Scientist: A lysine on our target, the transcriptional regulator SarZ, meets aspartates from the light chain of an antibody Fv.

The target is: MVEEALKLEHQLCFPLYAAARKVTGLYTPFLKPLRLTYTQYLVFLVLWERDGLSVSEIGKKLKLDNGTLTPLLKKMEELGHLVRRRSREDERSVIVSLTEQGRELKEKVREIPAKVGNCVQLSEKEAGQLYHLLYQILET

The starting Fv is: VH: QVQLVQSGAEVKKPGASVKVSCKASGYNFKYSATHWVRQAPGQGLEWMGYIWPLIDLTKYNEKFKGKATMTSDTSASTAYMELSSLRSDDTAVYYCAREDYIKGGLDYWGQGTTVTVSS VL: DIVMTQSPSTLSASVGDRVTITCKASQSVKKYLAWYQQKPGKAPKLLISDASTLQSGVPSRFSGSGSGTEFTLTISSLQPDDFATYFCQQDDNSPYTFGQGTKLEIK

Predicted complex (target, then binder):
Amino acid sequence: MVEEALKLEHQLCFPLYAAARKVTGLYTPFLKPLRLTYTQYLVFLVLWERDGLSVSEIGKKLKLDNGTLTPLLKKMEELGHLVRRRSREDERSVIVSLTEQGRELKEKVREIPAKVGNCVQLSEKEAGQLYHLLYQILET
Amino acid sequence: QVQLVQSGAEVKKPGASVKVSCKASGYNFKYSATHWVRQAPGQGLEWMGYIWPLIDLTKYNEKFKGKATMTSDTSASTAYMELSSLRSDDTAVYYCAREDYIKGGLDYWGQGTTVTVSS
Amino acid sequence: DIVMTQSPSTLSASVGDRVTITCKASQSVKKYLAWYQQKPGKAPKLLISDASTLQSGVPSRFSGSGSGTEFTLTISSLQPDDFATYFCQQDDNSPYTFGQGTKLEIK
């Protein structure tokens, strides 16, 4: 006997989890030719908006801890996308800056958000409702 | 009690600019988009755009790109719209309105700000 | 841009009449259509959202129906307070265009 609360279709967390995997997976055809993972793409989005951030600041924006971020950033450095240097103002802090290669990649991804959006069969109204609810969850 | 209070009427000469304010109260300003709608004398309603502080998103009706600039100050719960290079056909009443993402529609409106551009 | 066309442009009616205003979209807006009432010198007032959802404080004589490209606003028994201009607006995709308006006048 399965209680009503234990049915998969009554679990709010499941459609959230499944939809997140589906939507992030839509990026794969566009990012794979550029040799980017989705999470590397997110780091770029943060740094293209504001370069020269600490690892901690990037983690706060992406809601990722340093244990997850450090291997990711080290890999991106090995690929020539960014550099990591100790801060002159706080030697315990590591500052992350884009290389010229990393800055130039922005032009190659410019159309990706629109292409993914076209696959997500939501109107602008529906996307706004979803944004509202998701960020409400993320900020509580 | 949700309320939107706009700045007072403005009379401007062609070529000037004007900045209209819209102060919100009774709700969390950050989480709602604030829309701007204009109504020229004797005319219908025309959607100009919105600003949504939650995700720092501003959308413009293409007709008003370059004419209107929408900003906000979340700490003051205030939206702003600046109109530049004013012409006589910018004479209108300008409304701000809150979007209801749950039920839909623009459920609360400011009282309107009359902008008159005369040569 | 999604064009919203209202009909009629002007409607004359008497207190007690049943009146219907239509709004046609140039492409489907699903159910994302709102109706507003505006009296001279006043801001518009939201009556109905999502085609048929009546706003709090709006009299039950107002109702909305439709989806896709064709929508109606109905007032079942016209009252003196109902003489105003009515606008539809789609809010499915930007720009969130309004219809041109329908002026409801006393006969």
């Amino acid at each position: 006997m399965v209680e009503e609360a234990l049915k998969l279709e009554h679990q709010l967390c499941f459609p959230l989890y499944a939809a997140a995997r589906k939507v992030t997976g839509l990026y794969t055809p566009f990012l794979k030719p550029l040799r980017l993972t989705y999470t590397q793409y997110l780091v770029f989005l943060v740094l293209w908006e504001r370069d020269g951030l600490s690892v901690s600041e990037i983690g706060k924006k992406l809601k990722l801890d340093n244990g997850t971020l450090t291997p990711l950033l080290k890999k991106m450095e090995e690929l020539g996308h960014l550099v990591r240097r100790r801060s002159r103002e706080d030697e315990r802090s590591v500052i992350v800056s884009l290389t010229e290669q990393g800055r130039e990649l922005k032009e190659k991804v410019r159309e990706i958000p629109a292409k993914v959006g076209n696959c997500v069969q939501l109107s602008e109204k529906e996307a706004g409702q979803l944004y509202h609810l998701l960020y409400q969850i993320l900020e509580t | 009690q949700v309320q939107l209070v706009q700045s007072g009427a403005e009379v401007k000469k062609p070529g000037a600019s004007v900045k209209v304010s819209c102060k919100a109260s009774g709700y969390n300003f950050k989480y709602s988009a604030t829309h701007w709608v204009r109504q020229a004398p004797g005319q219908g309603l025309e959607w100009m755009g919105y600003i949504w502080p939650l995700i720092d998103l501003t959308k413009y009706n293409e007709k008003f790109k370059g004419k209107a600039t929408m900003t906000s100050d979340t700490s003051a719960s205030t939206a702003y719209m600046e109109l530049s290079s004013l012409r006589s056909d910018d004479t209108a009443v300008y409304y701000c309105a809150r979007e209801d993402y749950i039920k839909g529609g623009l459920d609360y409106w400011g009282q309107g700000t009359t902008v008159t551009v005369s040569s | 841009d999604i064009v919203m066309t209202q009909s009629p442009s002007t409607l004359s009616a008497s207190v007690g009449d049943r009146v219907t205003i239509t709004c046609k979209a140039s492409q489907s807006v699903k159910k994302y259509l709102a109706w507003y009432q505006q009296k001279p010198g006043k801001a518009p007032k939201l009556l109905i959202s999502d085609a048929s959802t009546l706003q709090s404080g709006v009299p039950s004589r107002f109702s909305g129906s439709g989806s896709g490209t064709e929508f109606t606003l109905t007032i079942s028994s016209l009252q003196p307070d109902d003489f105003a201009t009515y606008f539809c607006q789609q809010d499915d995709n930007s720009p969130y265009t309004f219809g041109q308006g329908t002026k409801l006048e006393i006969k």

Colleague: Every structure and binding effect here is a model's prediction, with no assay behind it. Numbering is sequential along each chain. Binder residues are called heavy or light; the rest, including that lysine, Lys125, are the target's.

Scientist: Heavy Tyr31 lies against His132 and Gln136 and hydrogen-bonds to Glu139. Tell me whether heavy Y31L leaves binding better or worse than the start.

Colleague: Neither; predicted binding is about equal, so the start remains the running best. Leucine keeps only a backbone hydrogen bond to His132. New contacts elsewhere, including heavy Ile102 against Leu133, may compensate.

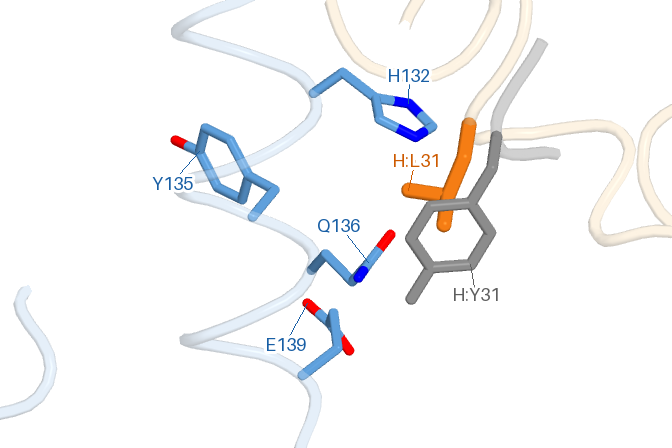
Heavy Y31L beside His132, Tyr135, Gln136 and Glu139, with the old side chain gray, the new orange and target residues blue. Here and below, any dashes link polar atoms that lie close in one sampled model; the text counts only contacts that most of the models share.

Scientist: Light Asp91 forms a salt bridge with Lys125, and light Ser94 hydrogen-bonds to Glu124. Is the light D91E+S94H design going to bind worse?

Colleague: Yes, it is predicted to. Its contacts are uncertain. Larger side chains may disturb these closely spaced polar pairings, but neither change is isolated.

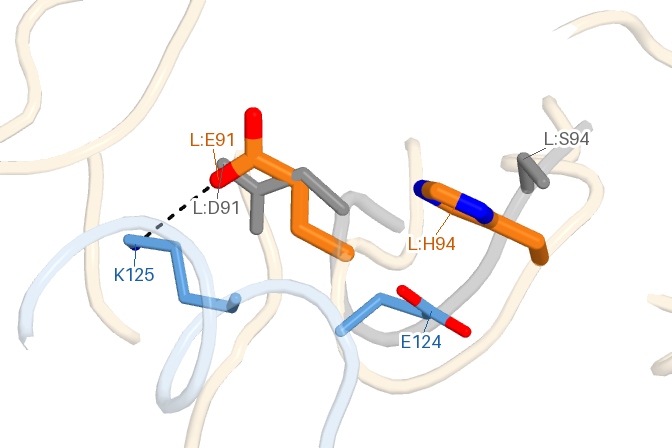
Light D91E+S94H beside Glu124 and Lys125.

Scientist: Heavy Gly104 just grazes Lys125. Is the Fv a worse binder after heavy G104H?

Colleague: Yes, modelled binding is weaker. There is no reliable structure, but histidine may need room that this position lacks.

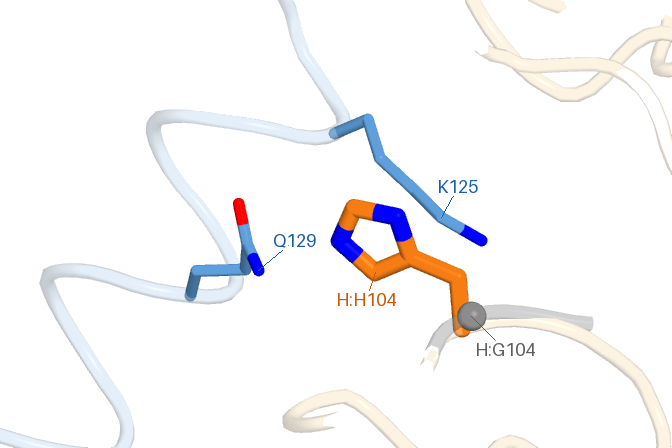
Heavy G104H near Lys125 and Gln129.

Scientist: Heavy Trp52 rests on Gly128, Tyr131 and His132. True or false: heavy W52A strengthens binding.

Colleague: False; predicted binding gets far weaker, with no dependable placement. Gly128 leaves an open patch on the helix, which a broad ring can probably cover and alanine cannot.

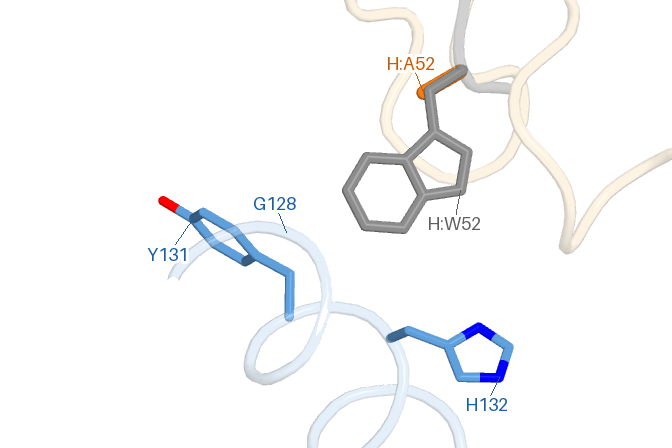
Heavy W52A, laid onto the earlier design's pose, with Gly128, Tyr131 and His132.

Scientist: Heavy Ile55 nestles against Tyr131 and Tyr135. Does heavy I55V leave binding better or worse?

Colleague: Worse, by prediction. The new contacts are unclear, though valine, one carbon smaller, may reach those rings less well.

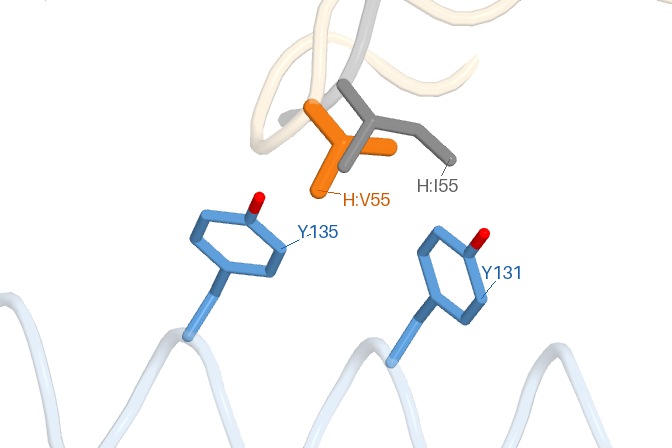
Heavy I55V beside Tyr131 and Tyr135.

Scientist: Heavy Lys30 makes a salt bridge with Glu139. Is heavy K30R going to bind worse?

Colleague: No, it is predicted to bind far better, and becomes the running best. Arginine keeps the bridge, and its flat, charged end may pair more favorably with the carboxylate. Elsewhere, Lys125 trades its bridge with light Asp50 for one with heavy Glu99 and settles against light Asp91, so the gain may not be wholly local.

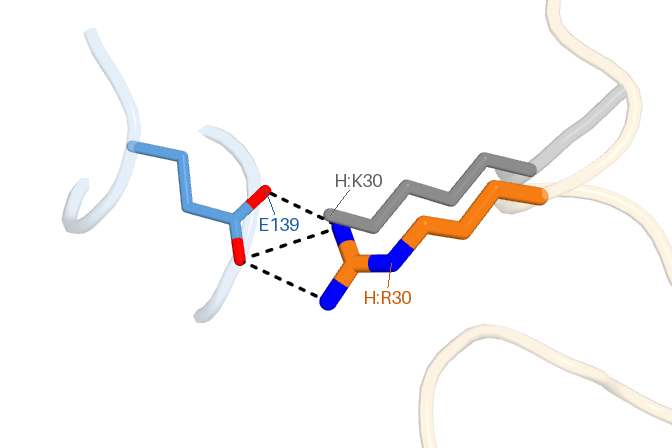
Heavy K30R beside Glu139.

Scientist: Light Asn93 touches Ser123 and Glu124, hydrogen-bonding to the latter's backbone. True or false: adding light N93Y strengthens binding.

Colleague: False; computed binding is far weaker. The geometry is unresolved, but a bulky ring probably cannot reproduce that compact amide's bond.

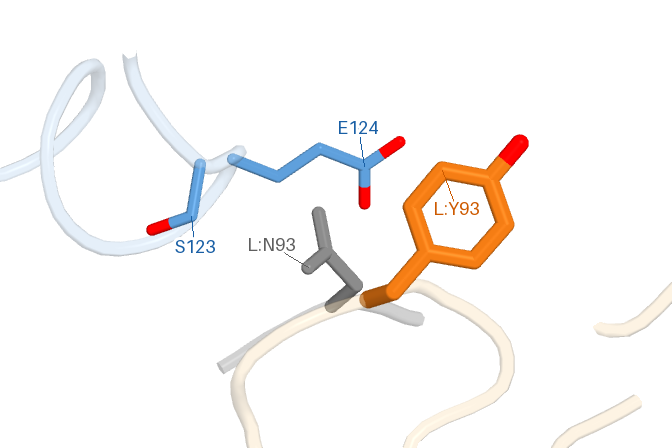
Light N93Y beside Ser123 and Glu124.

Scientist: Light Ser94 holds Glu124 through both backbone and side chain. Tell me whether light S94R binds better or worse than the running best.

Colleague: Far worse in the prediction, despite the complementary charge. With no trustworthy arrangement to inspect, I can only infer that serine's small size and hydroxyl matter more.

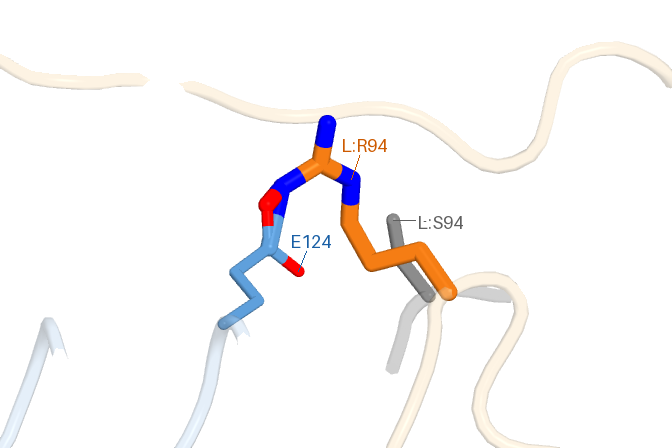
Light S94R beside Glu124.

Scientist: Heavy Arg30 and heavy Lys59 form salt bridges with Glu139 and Glu124, respectively. Is heavy R30H+K59Y going to bind worse?

Colleague: Yes, it is expected to bind far worse, and its placement is uncertain. Losing positive charge at both ends of the site is a plausible cause, though each change's share is unknown.

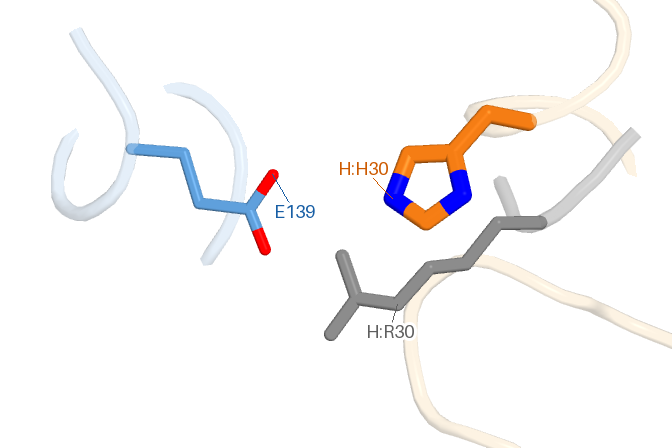
Heavy R30H beside Glu139.

Scientist: Heavy Ile55 contacts Tyr131 and Tyr135, while heavy Gly104 skims Lys125. Is the Fv a worse binder after heavy I55V+G104K?

Colleague: Yes, far worse, the model suggests, without settling on a structure. The valine is unfavorable alone, and lysine may add crowding and repulsion near Lys125.

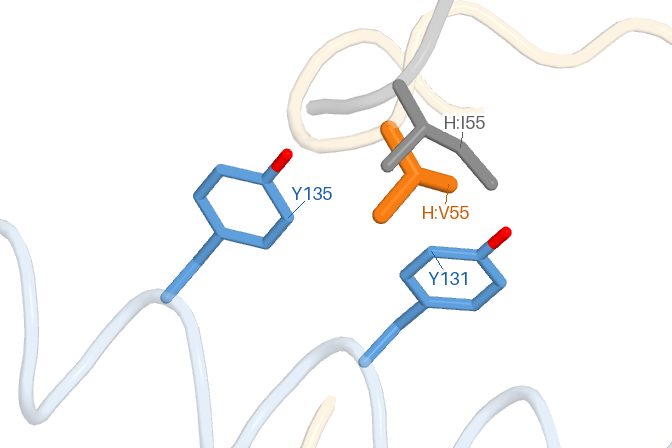
Heavy I55V, with the variant laid onto the earlier design's pose, beside Tyr131 and Tyr135.

Scientist: Light Asn93 and light Ser94 both hydrogen-bond to Glu124. True or false: light N93D+S94R strengthens binding.

Colleague: False; predicted binding falls sharply, and the contacts cannot be read reliably. Aspartate might repel Glu124, but the arginine alone could account for a large loss.

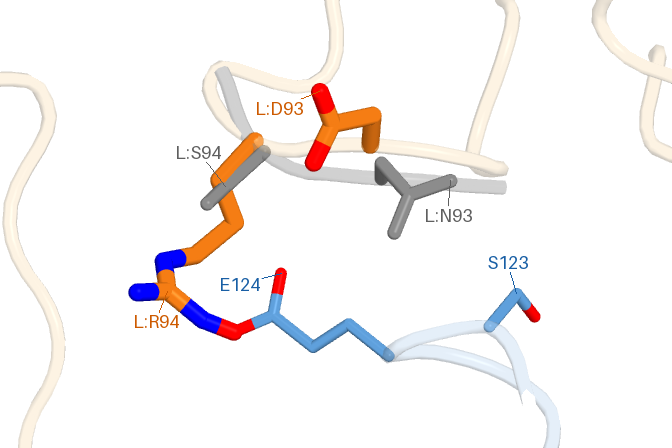
Light N93D+S94R beside Ser123 and Glu124.

Scientist: Heavy Tyr31 now touches His132 and Gln136 and hydrogen-bonds to Glu139 and the Tyr135 backbone. Light Asp91 pairs with Lys125. Does heavy Y31L + light D91Y leave binding better or worse?

Colleague: Far worse, as modelled, with no clear docking. Since heavy Y31L is about neutral in the starting design, suspicion falls on removing the negative charge beside Lys125.

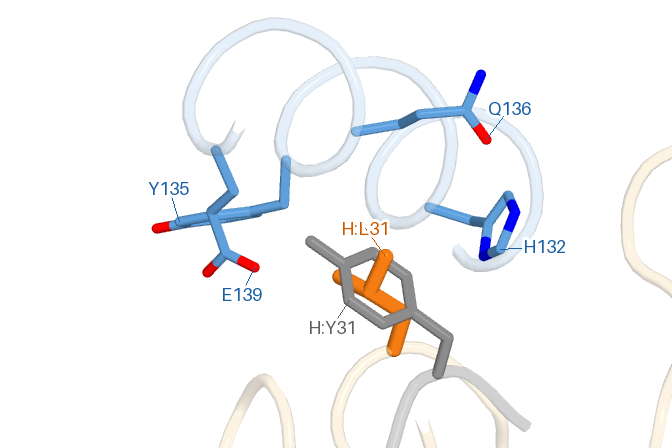
Heavy Y31L with His132, Tyr135, Gln136 and Glu139.

Scientist: Heavy Tyr101 lies on Gly128 and Gln129, its backbone hydrogen-bonded to Gln129. Is heavy Y101Q going to bind worse?

Colleague: No, predicted binding is better, and the change joins heavy K30R in the running best. Glutamine leans on His132, while heavy Ile102 takes over the backbone bond to Gln129. Lys125 returns from heavy Glu99 to light Asp50 and loses its packing against light Asp91. A slimmer side chain may let the loop sit more comfortably.

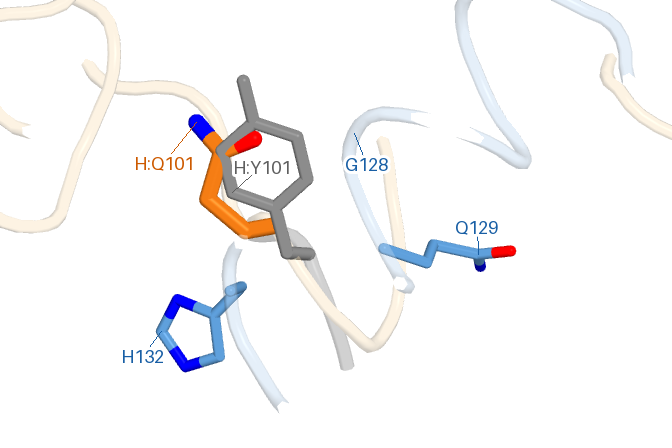
Heavy Y101Q with Gly128, Gln129 and His132.

Scientist: Heavy Glu99 now hardly reaches Lys125, and heavy Ile102 touches His132 and Leu133 besides bonding to Gln129. Is the Fv a worse binder after heavy E99Y+I102L?

Colleague: No, it is predicted to bind better, and both changes stay. Tyrosine only brushes Lys125, leucine keeps isoleucine's contacts, and light Asp91 again packs against Lys125. Such similar contacts don't clearly explain the gain, and neither change can be credited alone.

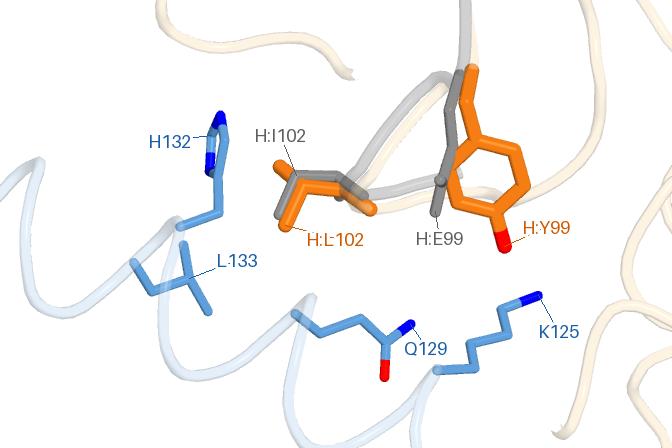
Heavy E99Y+I102L with Lys125, Gln129, His132 and Leu133.

Scientist: Which design is best overall?

Colleague: Heavy K30R+E99Y+Y101Q+I102L, with the light chain unchanged. It is predicted to bind far better than the start, and its interface is confidently modelled.

Its sequence is: VH: QVQLVQSGAEVKKPGASVKVSCKASGYNFRYSATHWVRQAPGQGLEWMGYIWPLIDLTKYNEKFKGKATMTSDTSASTAYMELSSLRSDDTAVYYCARYDQLKGGLDYWGQGTTVTVSS VL: DIVMTQSPSTLSASVGDRVTITCKASQSVKKYLAWYQQKPGKAPKLLISDASTLQSGVPSRFSGSGSGTEFTLTISSLQPDDFATYFCQQDDNSPYTFGQGTKLEIK

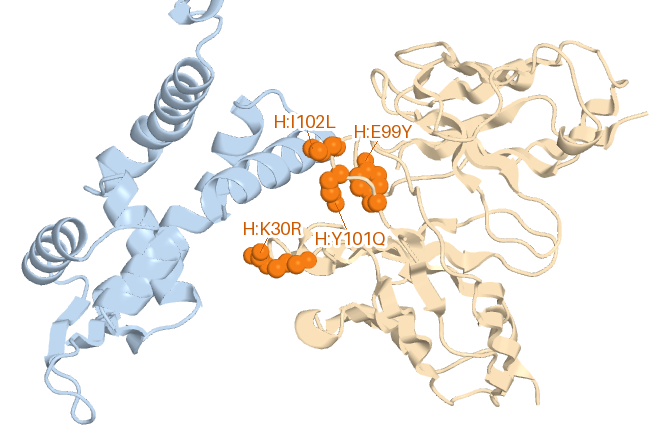
The whole final complex, target pale blue and binder pale orange, with side chains that differ from the start as orange spheres.

Scientist: So what does this target want from a binder?

Colleague: The predictions favor a nonpolar middle flanked by matched charges. In the middle, keep the broad ring of heavy Trp52 over Gly128 and Tyr131, with heavy Leu54 and heavy Ile55 against Tyr135. Heavy 101 does better as glutamine than tyrosine, and a branched nonpolar residue at heavy 102 meets His132 and Leu133. Heavy 31 tolerates leucine, at least in the starting design.

On the flanks, Glu139 prefers arginine to lysine at heavy 30. The best design also offers heavy Lys59 to Glu124, light Lys30 and light Tyr32 to Glu126, and light Asp50 and light Asp91 to Lys125. Compact polar residues at light 92 to 94 hydrogen-bond around Ser123 and Glu124.

The predictions argue against shrinking heavy 52 or 55, removing the positive charges at heavy 30 and 59 together, or adding bulk at heavy 104 or light 93 and 94, and probably light 91, even when the charge looks complementary.